Redesigning a nanobody against a bacterial MerR-family regulator

The target is a DNA-binding transcriptional regulator of the MerR family, from bacteria; such proteins typically grip DNA through a winged helix-turn-helix domain. The site poses a mixed chemical problem. One helix offers the tyrosines Y15, Y19 and Y20 beside the basic residues R18 and K22. A second region brings K54 and D55, a loop of G57, M58 and P59, and then L60 followed by the acidic pair E61 and E62. A binder must therefore cover aromatic and greasy surface while matching charges of both signs that sit close together. The binder is a nanobody, whose three CDR loops do most of the reaching. Both the structures and the effect of each mutation are inferred from a structure prediction model's view of the interface, not measured at the bench.

Residues are numbered sequentially along each chain, not by an antibody scheme.

Target sequence: MNMKKFSDLVGLSSYTLRYYEKIGLLKHVQRNSSGHRVYSNRDIDWINFIKRLKDTGMPLEEIQKYASLRDIGAQTRADRQALLEKHREKLKQHIQQQVEHLDALEVKIDLYKSGKVS

Starting nanobody: QVQLQESGGGLVQAGGSLRLSCAASGGISSIFMMAWFRQAPGKAREFAAGIFTADSSTDYEDSVKGRFTISRDNAKNTMYLQMNSLKPEDTAVYYCAALVARYYGGKLYLVEGTYWGKGTQVTVSS

The two are predicted to dock like this:
């Protein structure tokens, strides 16, 4: 599929897709005989995965490392898994911290409800 | 915070030329790509041309390829769009855009957002 259709399907602008290609997050983008970019269904799955890594707060350097390892092939599966497991632990720590902040806020709100706020 | 200032828009006859400029200031070290977008009346804003800050490589939308040339003066942090062989369908507001990385906790993060200029009108009369 062409870039316009791909952009619509993955919900990213053509500007963002060109940027992803340049920084190594989209590798080996195919071109037709006219020189236009051609994308596959495998590219859709890959972009959706990258969006999840971004949305869960993975640093760009680590996303780029994952992409480079994936490009090497199956022999890097263990390294890719380890990278994701490390990210999972950081994400769990962040979630726990936010739960603690929410608990502290609820205590403050309860003080207002009971009229004990000065 | 990145600030973008466009200039060089105007009225021109079909077949004519214009040169647009976009000066970048603020957090310019975090800019990875600068680009020109355009928005014709009643249409969505669309990519026209882009230039990568690291190596000055360029990318163009097919409808402008061969007629538009994007360039950058690294010393001035200014991007240019030379528009030749202009057609009435090139009439649009042209926006400068900068794609930046977010810097947090000593690390760079992928950012989907862009900084935009206010735009400059280009009108091509037949």
């Amino acid at each position: 599929m062409n870039m316009k259709k791909f952009s619509d399907l993955v919900g990213l602008s053509s500007y963002t897709l060109r940027y992803y290609e340049k920084i190594g997050l989209l590798k080996h983008v195919q071109r037709n005989s006219s020189g236009h970019r051609v994308y596959s269904n495998r590219d859709i799955d890959w972009i959706n995965f990258i969006k999840r890594l971004k949305d869960t707060g993975m640093p760009l350097e680590e996303i780029q490392k994952y992409a480079s390892l994936r490009d090497i092939g199956a022999q890097t599966r263990a390294d890719r898994q380890a990278l994701l497991e490390k990210h999972r632990e950081k994400l769990k720590q962040h979630i726990q911290q936010q739960v603690e902040h929410l608990d502290a806020l609820e205590v403050k709100i309860d003080l207002y409800k009971s009229g004990k706020v000065s | 915070q990145v600030q973008l200032q466009e200039s060089g828009g105007g009225l021109v006859q079909a077949g004519g030329s214009l040169r647009l400029s976009c000066a970048a200031s603020g957090g310019i070290s975090s800019i990875f790509m600068m680009a020109w977008f355009r928005q014709a009346p009643g249409k969505a804003r669309e990519f026209a041309a882009g230039i990568f800050t690291a190596d000055s490589s360029t990318d163009y939308e097919d409808s402008v390829k061969g007629r538009f040339t994007i360039s950058r003066d690294n010393a001035k942090n200014t991007m240019y769009l030379q528009m030749n062989s202009l057609k009435p369908e090139d009439t649009a507001v042209y926006y400068c855009a900068a794609l930046v990385a977010r810097y947090y906790g000593g690390k760079l993060y992928l950012v989907e957002g862009t900084y935009w200029g206010k735009g400059t009108q280009v009108t091509v009369s037949s």

1. The first mutant, L108I+E112L, changes two CDR3 positions of the starting design. The pair is predicted to be harmful, so the starting design stays the incumbent. L108I is a subtle reshaping of an aliphatic side chain, while E112L swaps a negative charge for a greasy group. Neither the incumbent nor the mutant is placed confidently against the target, so there are no reliable contacts to explain the drop or to divide the blame.

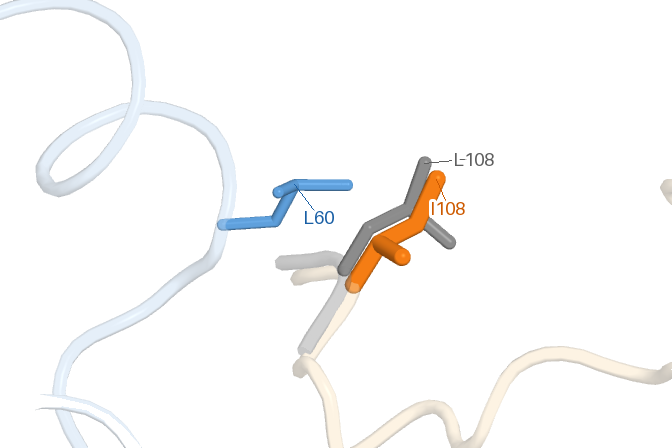
L108I in close-up, with target residue L60. Only one of the repeated predictions is pictured each time, with dashes for its possible hydrogen bonds; the text goes by what most predictions agree on, which may be fewer bonds.

2. The next mutant, F32R, replaces a CDR1 phenylalanine with arginine. It is predicted to be helpful and becomes the incumbent. F32 had no reliable placement to compare with, but R32 now lies against the target's Y19. A plausible reason is that a long, positively charged side chain can sit favorably against an electron-rich tyrosine ring.

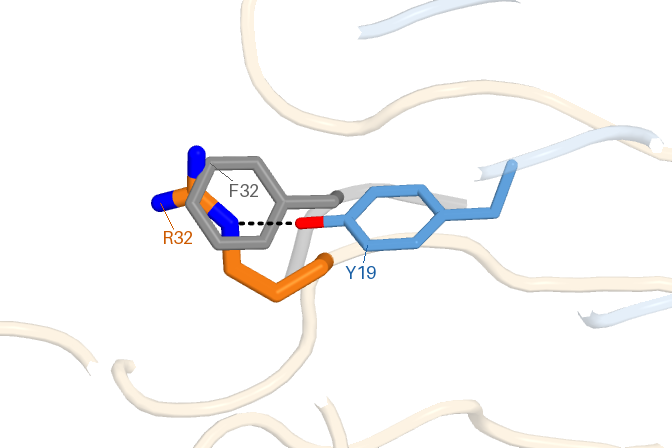
F32R in close-up, with target residue Y19.

3. M33V+D59Y pairs a CDR1 mutation with one in CDR2. Together they are predicted to be harmless, with no real gain, and the incumbent is kept. M33 rests on the target's Y15 and Y19 and its backbone hydrogen-bonds to Y15; V33 keeps the packing but loses that bond. D59 forms salt bridges with R18 and R37 of the target. Y59 gives these up, yet still packs on R18, adds packing on Y15 and hydrogen-bonds to the Y15 backbone. Elsewhere, the binder's T114 gains a hydrogen bond to Y15, while F47 loses its packing on R18 and L99 its backbone bond to Y15. The likely reading is that tyrosine's large, partly polar side chain makes up for the lost charge, though the two mutations cannot be separated.

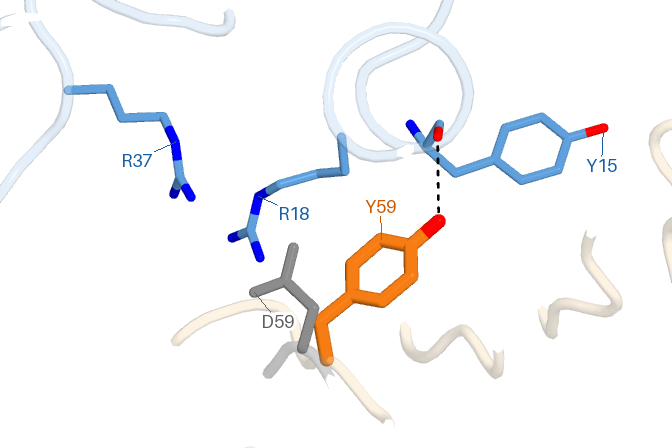
D59Y in close-up, with target residues Y15, R18 and R37.

4. Y109I puts a branched aliphatic side chain in place of a CDR3 tyrosine. It is predicted to be harmful, and the incumbent stands. Y109 covers the target's G57, M58 and P59, whereas I109 reaches only G57. The smaller side chain, without an aromatic ring, probably leaves much of this loop uncovered. The binder's M33 and L99 also lose their backbone hydrogen bonds to Y15, and a new one from T114 to Y15 does not rescue the mutant.

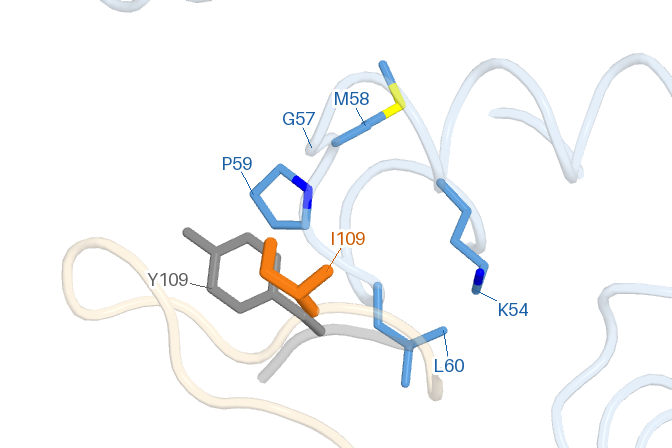
Y109I in close-up, with target residues K54, G57, M58, P59 and L60.

5. K107R+E112D makes two charge-preserving swaps in CDR3. The pair is predicted to be helpful and is carried forward as the new incumbent. K107 only packs on the target's P59; R107 keeps that contact and adds salt bridges to E61 and E62, despite lying near the like-charged K90. E112 has no lasting contact, while D112 forms a salt bridge with K54, although D55 is an unfavorable neighbor. The binder's L108 also settles onto L60. Better-matched charges are the likely reason, but the mutant does not show which swap matters more.

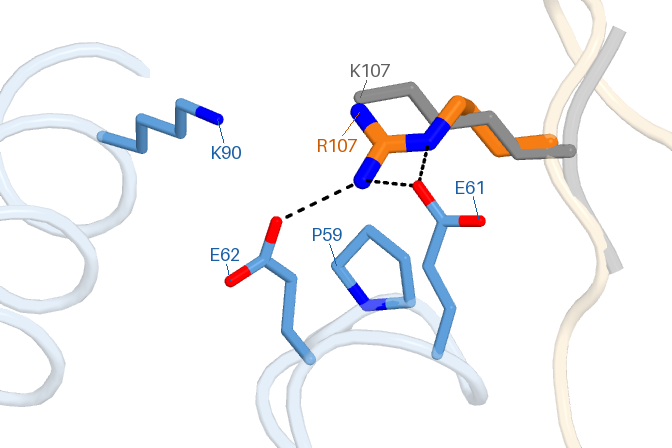
K107R in close-up, with target residues P59, E61, E62 and K90.

6. S57D introduces a negative charge in CDR2. It is predicted to be harmless, no better and no worse than the incumbent, which remains in place. S57 hydrogen-bonds to the target's K22; D57 packs on the same lysine and forms a salt bridge with it. An acid suits a lysine in principle, but here one polar contact seems merely to replace another.

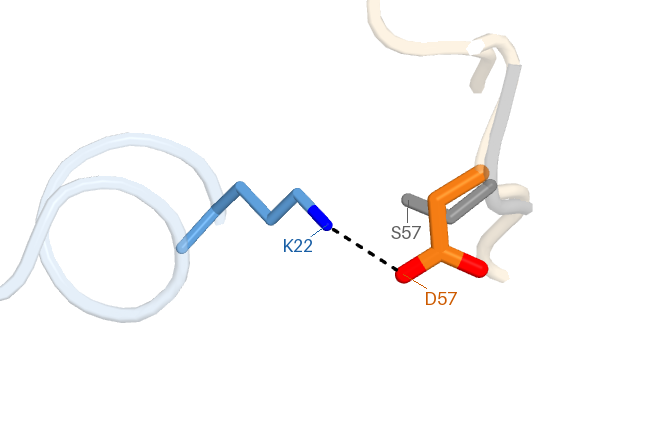
S57D in close-up, with target residue K22.

7. Y109I returns, now on the incumbent that carries R107 and D112. This time it is predicted to be severely harmful, and it is dropped. Y109 again packs on G57, M58 and P59 of the target, while I109 has no confident placement at all. As before, the likely cause is the loss of a large aromatic side chain over the loop; why the penalty is heavier on this background is not clear from the contacts.

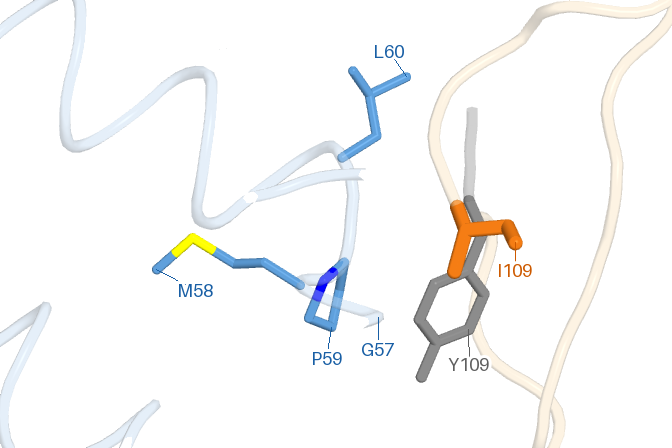
Y109I in close-up, with target residues G57, M58, P59 and L60.

8. D59G strips the side chain from a CDR2 aspartate. It is predicted to be severely harmful, and the incumbent is unchanged. D59 packs on the target's R18 and forms salt bridges with R18 and R37, whereas G59 hardly meets R18. Glycine offers neither charge nor bulk, which probably explains the fall. It also fits the earlier D59Y result, where a large side chain built contacts of its own.

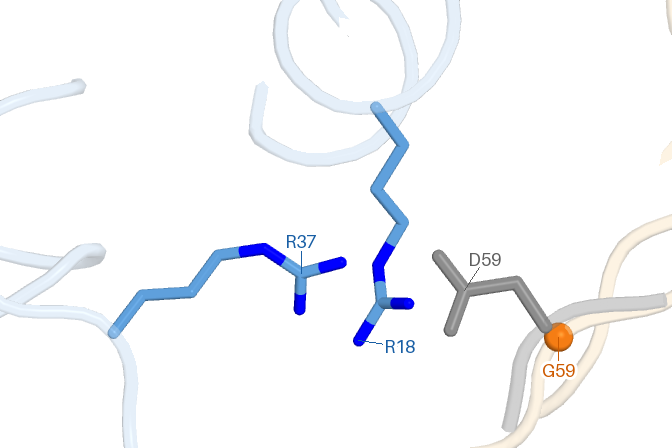
D59G in close-up, with target residues R18 and R37.

9. S57E tries the longer acid at the CDR2 serine. It too is predicted to be harmless, about level with the incumbent, which is retained. The exchange mirrors that of S57D: the hydrogen bond from S57 to the target's K22 gives way to packing and a salt bridge from E57. The extra length appears to bring no added benefit.

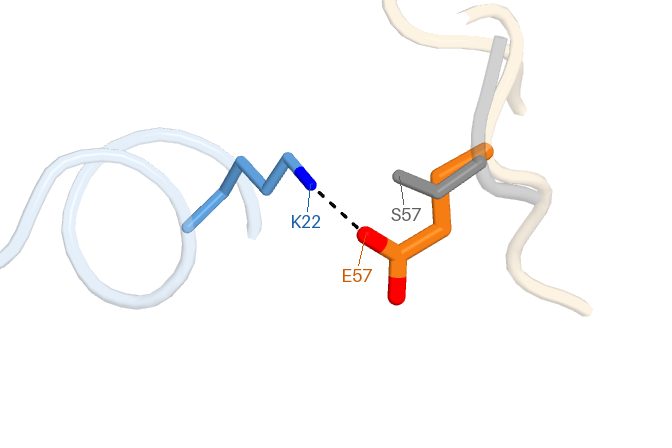
S57E in close-up, with target residue K22.

10. M33H places a histidine in CDR1 where the incumbent has methionine. It is predicted to be helpful and becomes the incumbent. M33 packs on the target's Y15 and Y19 and makes a backbone hydrogen bond to Y15. H33 keeps all of this and adds a side-chain hydrogen bond to Y15. Histidine is both aromatic and polar, so it likely suits a tyrosine-rich surface better than a purely greasy side chain. Nearby, the binder's D59 now packs on K22 but loses its salt bridge with R37, and S57 loses its hydrogen bond to K22.

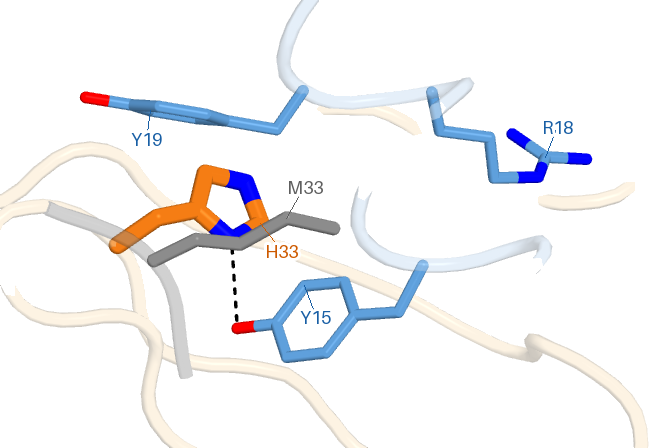
M33H in close-up, with target residues Y15, R18 and Y19.

11. A98H+T114I alters two CDR3 residues. The pair is predicted to be severely harmful, and the incumbent holds. A98 only grazes the target's Y15, and H98 finds no lasting contact. T114 packs on Y15, while I114 manages just a slight touch on S13. Losing cover over Y15 may be part of the cause, but the two mutations came together and either could carry the damage.

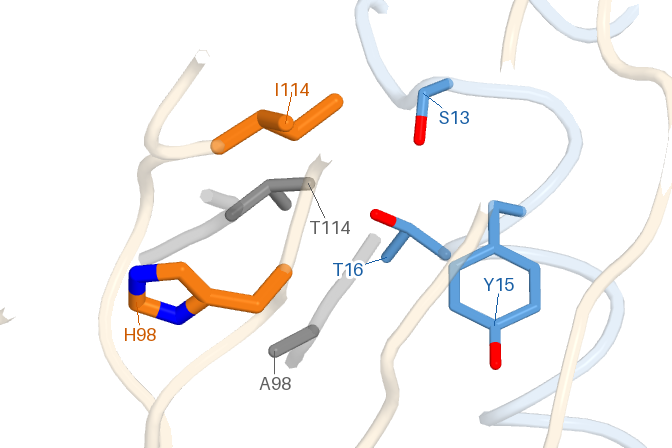
A98H and T114I in close-up, with target residues S13, Y15 and T16.

12. S57D is tried again, now beside H33. It is once more predicted to be harmless, and the incumbent stays. On this background neither S57 nor D57 holds a lasting contact with the target, so an indifferent result is what one would expect.

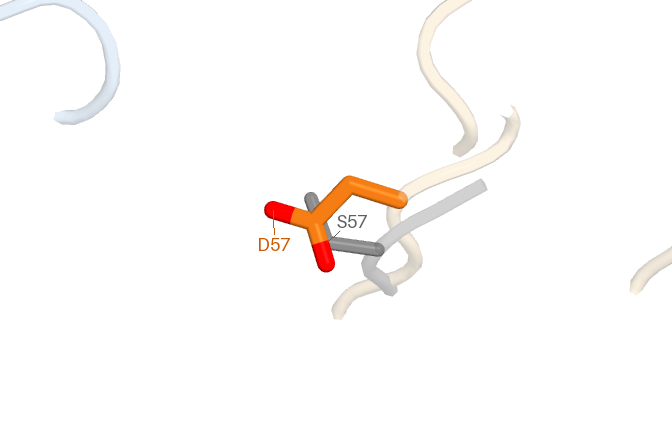
S57D in close-up, with no target residue close enough to be drawn.

13. Y109S replaces the CDR3 tyrosine with a small polar residue. It is predicted to be severely harmful, and the incumbent is kept. Y109's packing on the target's G57, M58 and P59 disappears, leaving S109 with a hydrogen bond to the M58 backbone. The binder's Y104 now packs on K54 and D55, and R107 bonds to the G57 backbone, but R107 loses its salt bridge with E62 and L108 its backbone pairing with L60. Like isoleucine, serine is probably too small to cover the loop, and its polarity does not compensate.

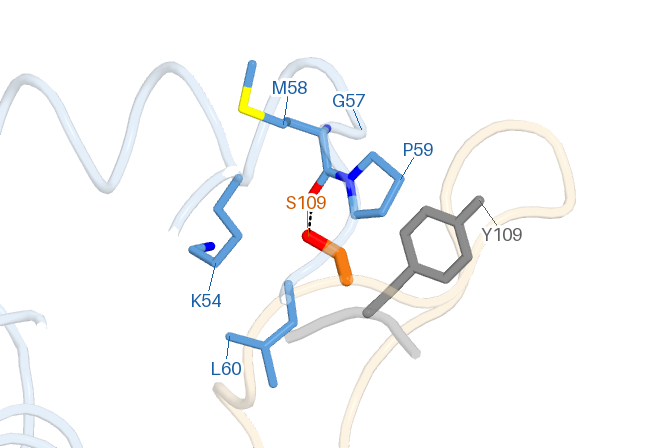
Y109S in close-up, with target residues K54, G57, M58, P59 and L60.

14. L99G+R107E removes one CDR3 side chain and reverses the charge of another. The pair is predicted to be severely harmful, and the incumbent survives. L99 packs on the target's Y15 and Y19; R107 packs on P59 and forms a salt bridge with E62. In the mutant neither position is confidently placed. Glycine cannot supply the lost packing, and glutamate would probably be repelled by the acidic E61 and E62, but the shares of blame cannot be told apart.

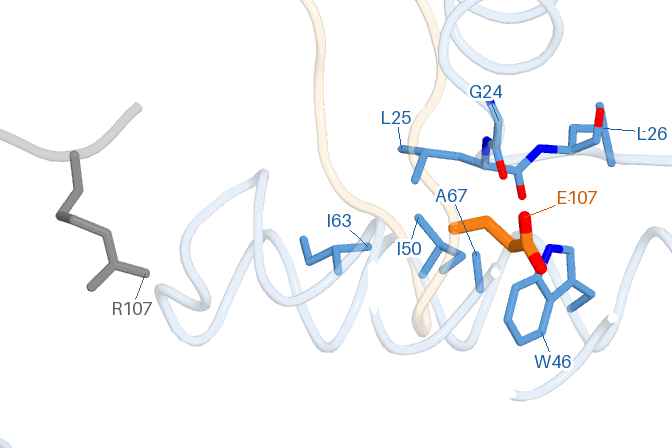
R107E in close-up, laid onto the earlier design's pose, with target residues G24, L25, L26, W46, I50, I63 and A67.

15. Y104R+L108V combines two more CDR3 mutations. Together they are predicted to be helpful, and the mutant becomes the incumbent. Position 104 has no lasting target contact before or after. L108 pairs backbone to backbone with the target's L60; V108 keeps that pairing and also packs on L60. The binder's R32 gains a hydrogen bond to Y19. A snugger aliphatic fit at L60 may contribute, but the credit cannot be assigned to either mutation.

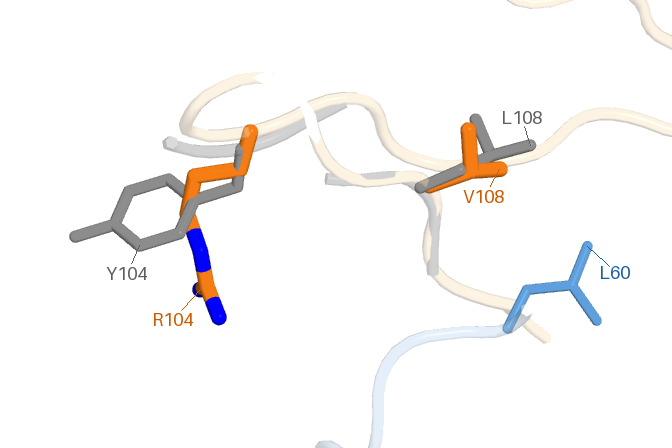
L108V and Y104R in close-up, with target residue L60.

16. S57D is tested on this newest incumbent. It is again predicted to be harmless, without improvement, so the incumbent stands. S57 has no lasting contact, and D57 only brushes the target's K22. Meanwhile the binder's D59 loses its packing and salt bridge with K22. Two neighboring acids may be competing for one lysine, leaving no net gain.

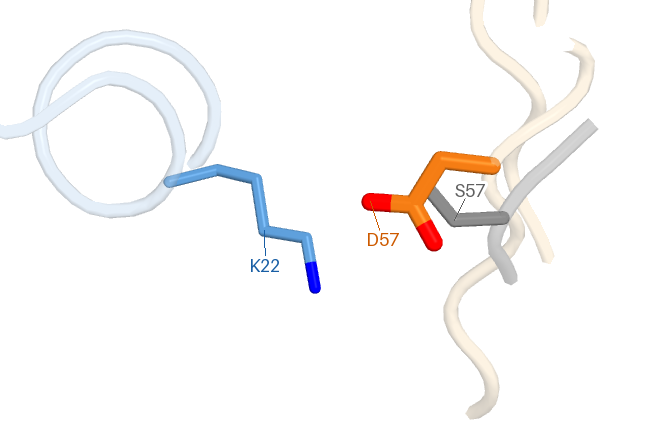
S57D in close-up, with target residue K22.

The overall best is therefore the mutant from paragraph 15, which carries F32R, M33H, Y104R, K107R, L108V and E112D. It is predicted to be far better than the starting nanobody, and its modelled interface is confident.

Final nanobody: QVQLQESGGGLVQAGGSLRLSCAASGGISSIRHMAWFRQAPGKAREFAAGIFTADSSTDYEDSVKGRFTISRDNAKNTMYLQMNSLKPEDTAVYYCAALVARYRGGRVYLVDGTYWGKGTQVTVSS

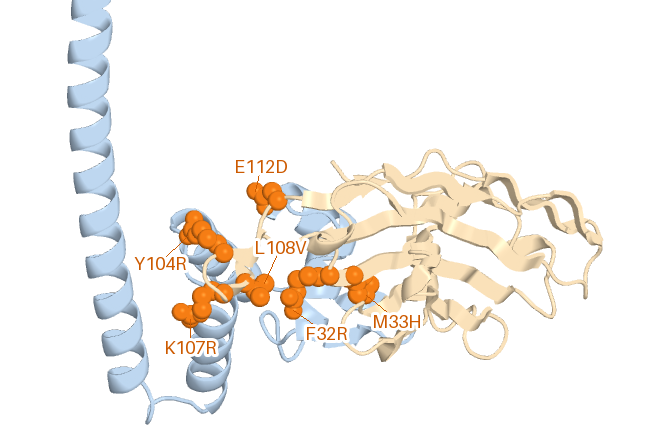
The whole final complex, with the target in pale blue, the binder in pale orange and the side chains that differ from the start as orange spheres.

What does this target want from a binder? The predictions favor a large aromatic side chain at position 109, where tyrosine covers G57, M58 and P59; both isoleucine and serine fail there. They favor polar side chains in CDR1 that can also lie against tyrosines: arginine at 32 for Y19, and histidine at 33 for Y15 and Y19.

Charge should follow the target's own pattern. Arginine at 107 faces E61 and E62, and aspartate at 112 faces K54, though these two arrived together. A glutamate at 107 is best avoided, with the caution that it was tried only alongside L99G. At 59, aspartate serves the basic residues R18 and K22; tyrosine was tolerated in a paired mutant, but glycine is to be avoided.

Small aliphatic side chains suit position 108 beside L60, with valine in the best design, although its separate effect is unknown. Leucine at 99 and threonine at 114 pack near Y15 and are safer left alone, since the mutants that changed them fell sharply, each with a second mutation. Position 57 offers little leverage: adding an acid near K22 never helped. The broad lesson is to keep the tyrosines and the G57 to P59 loop well covered, and to add charge where it meets an unpaired opposite.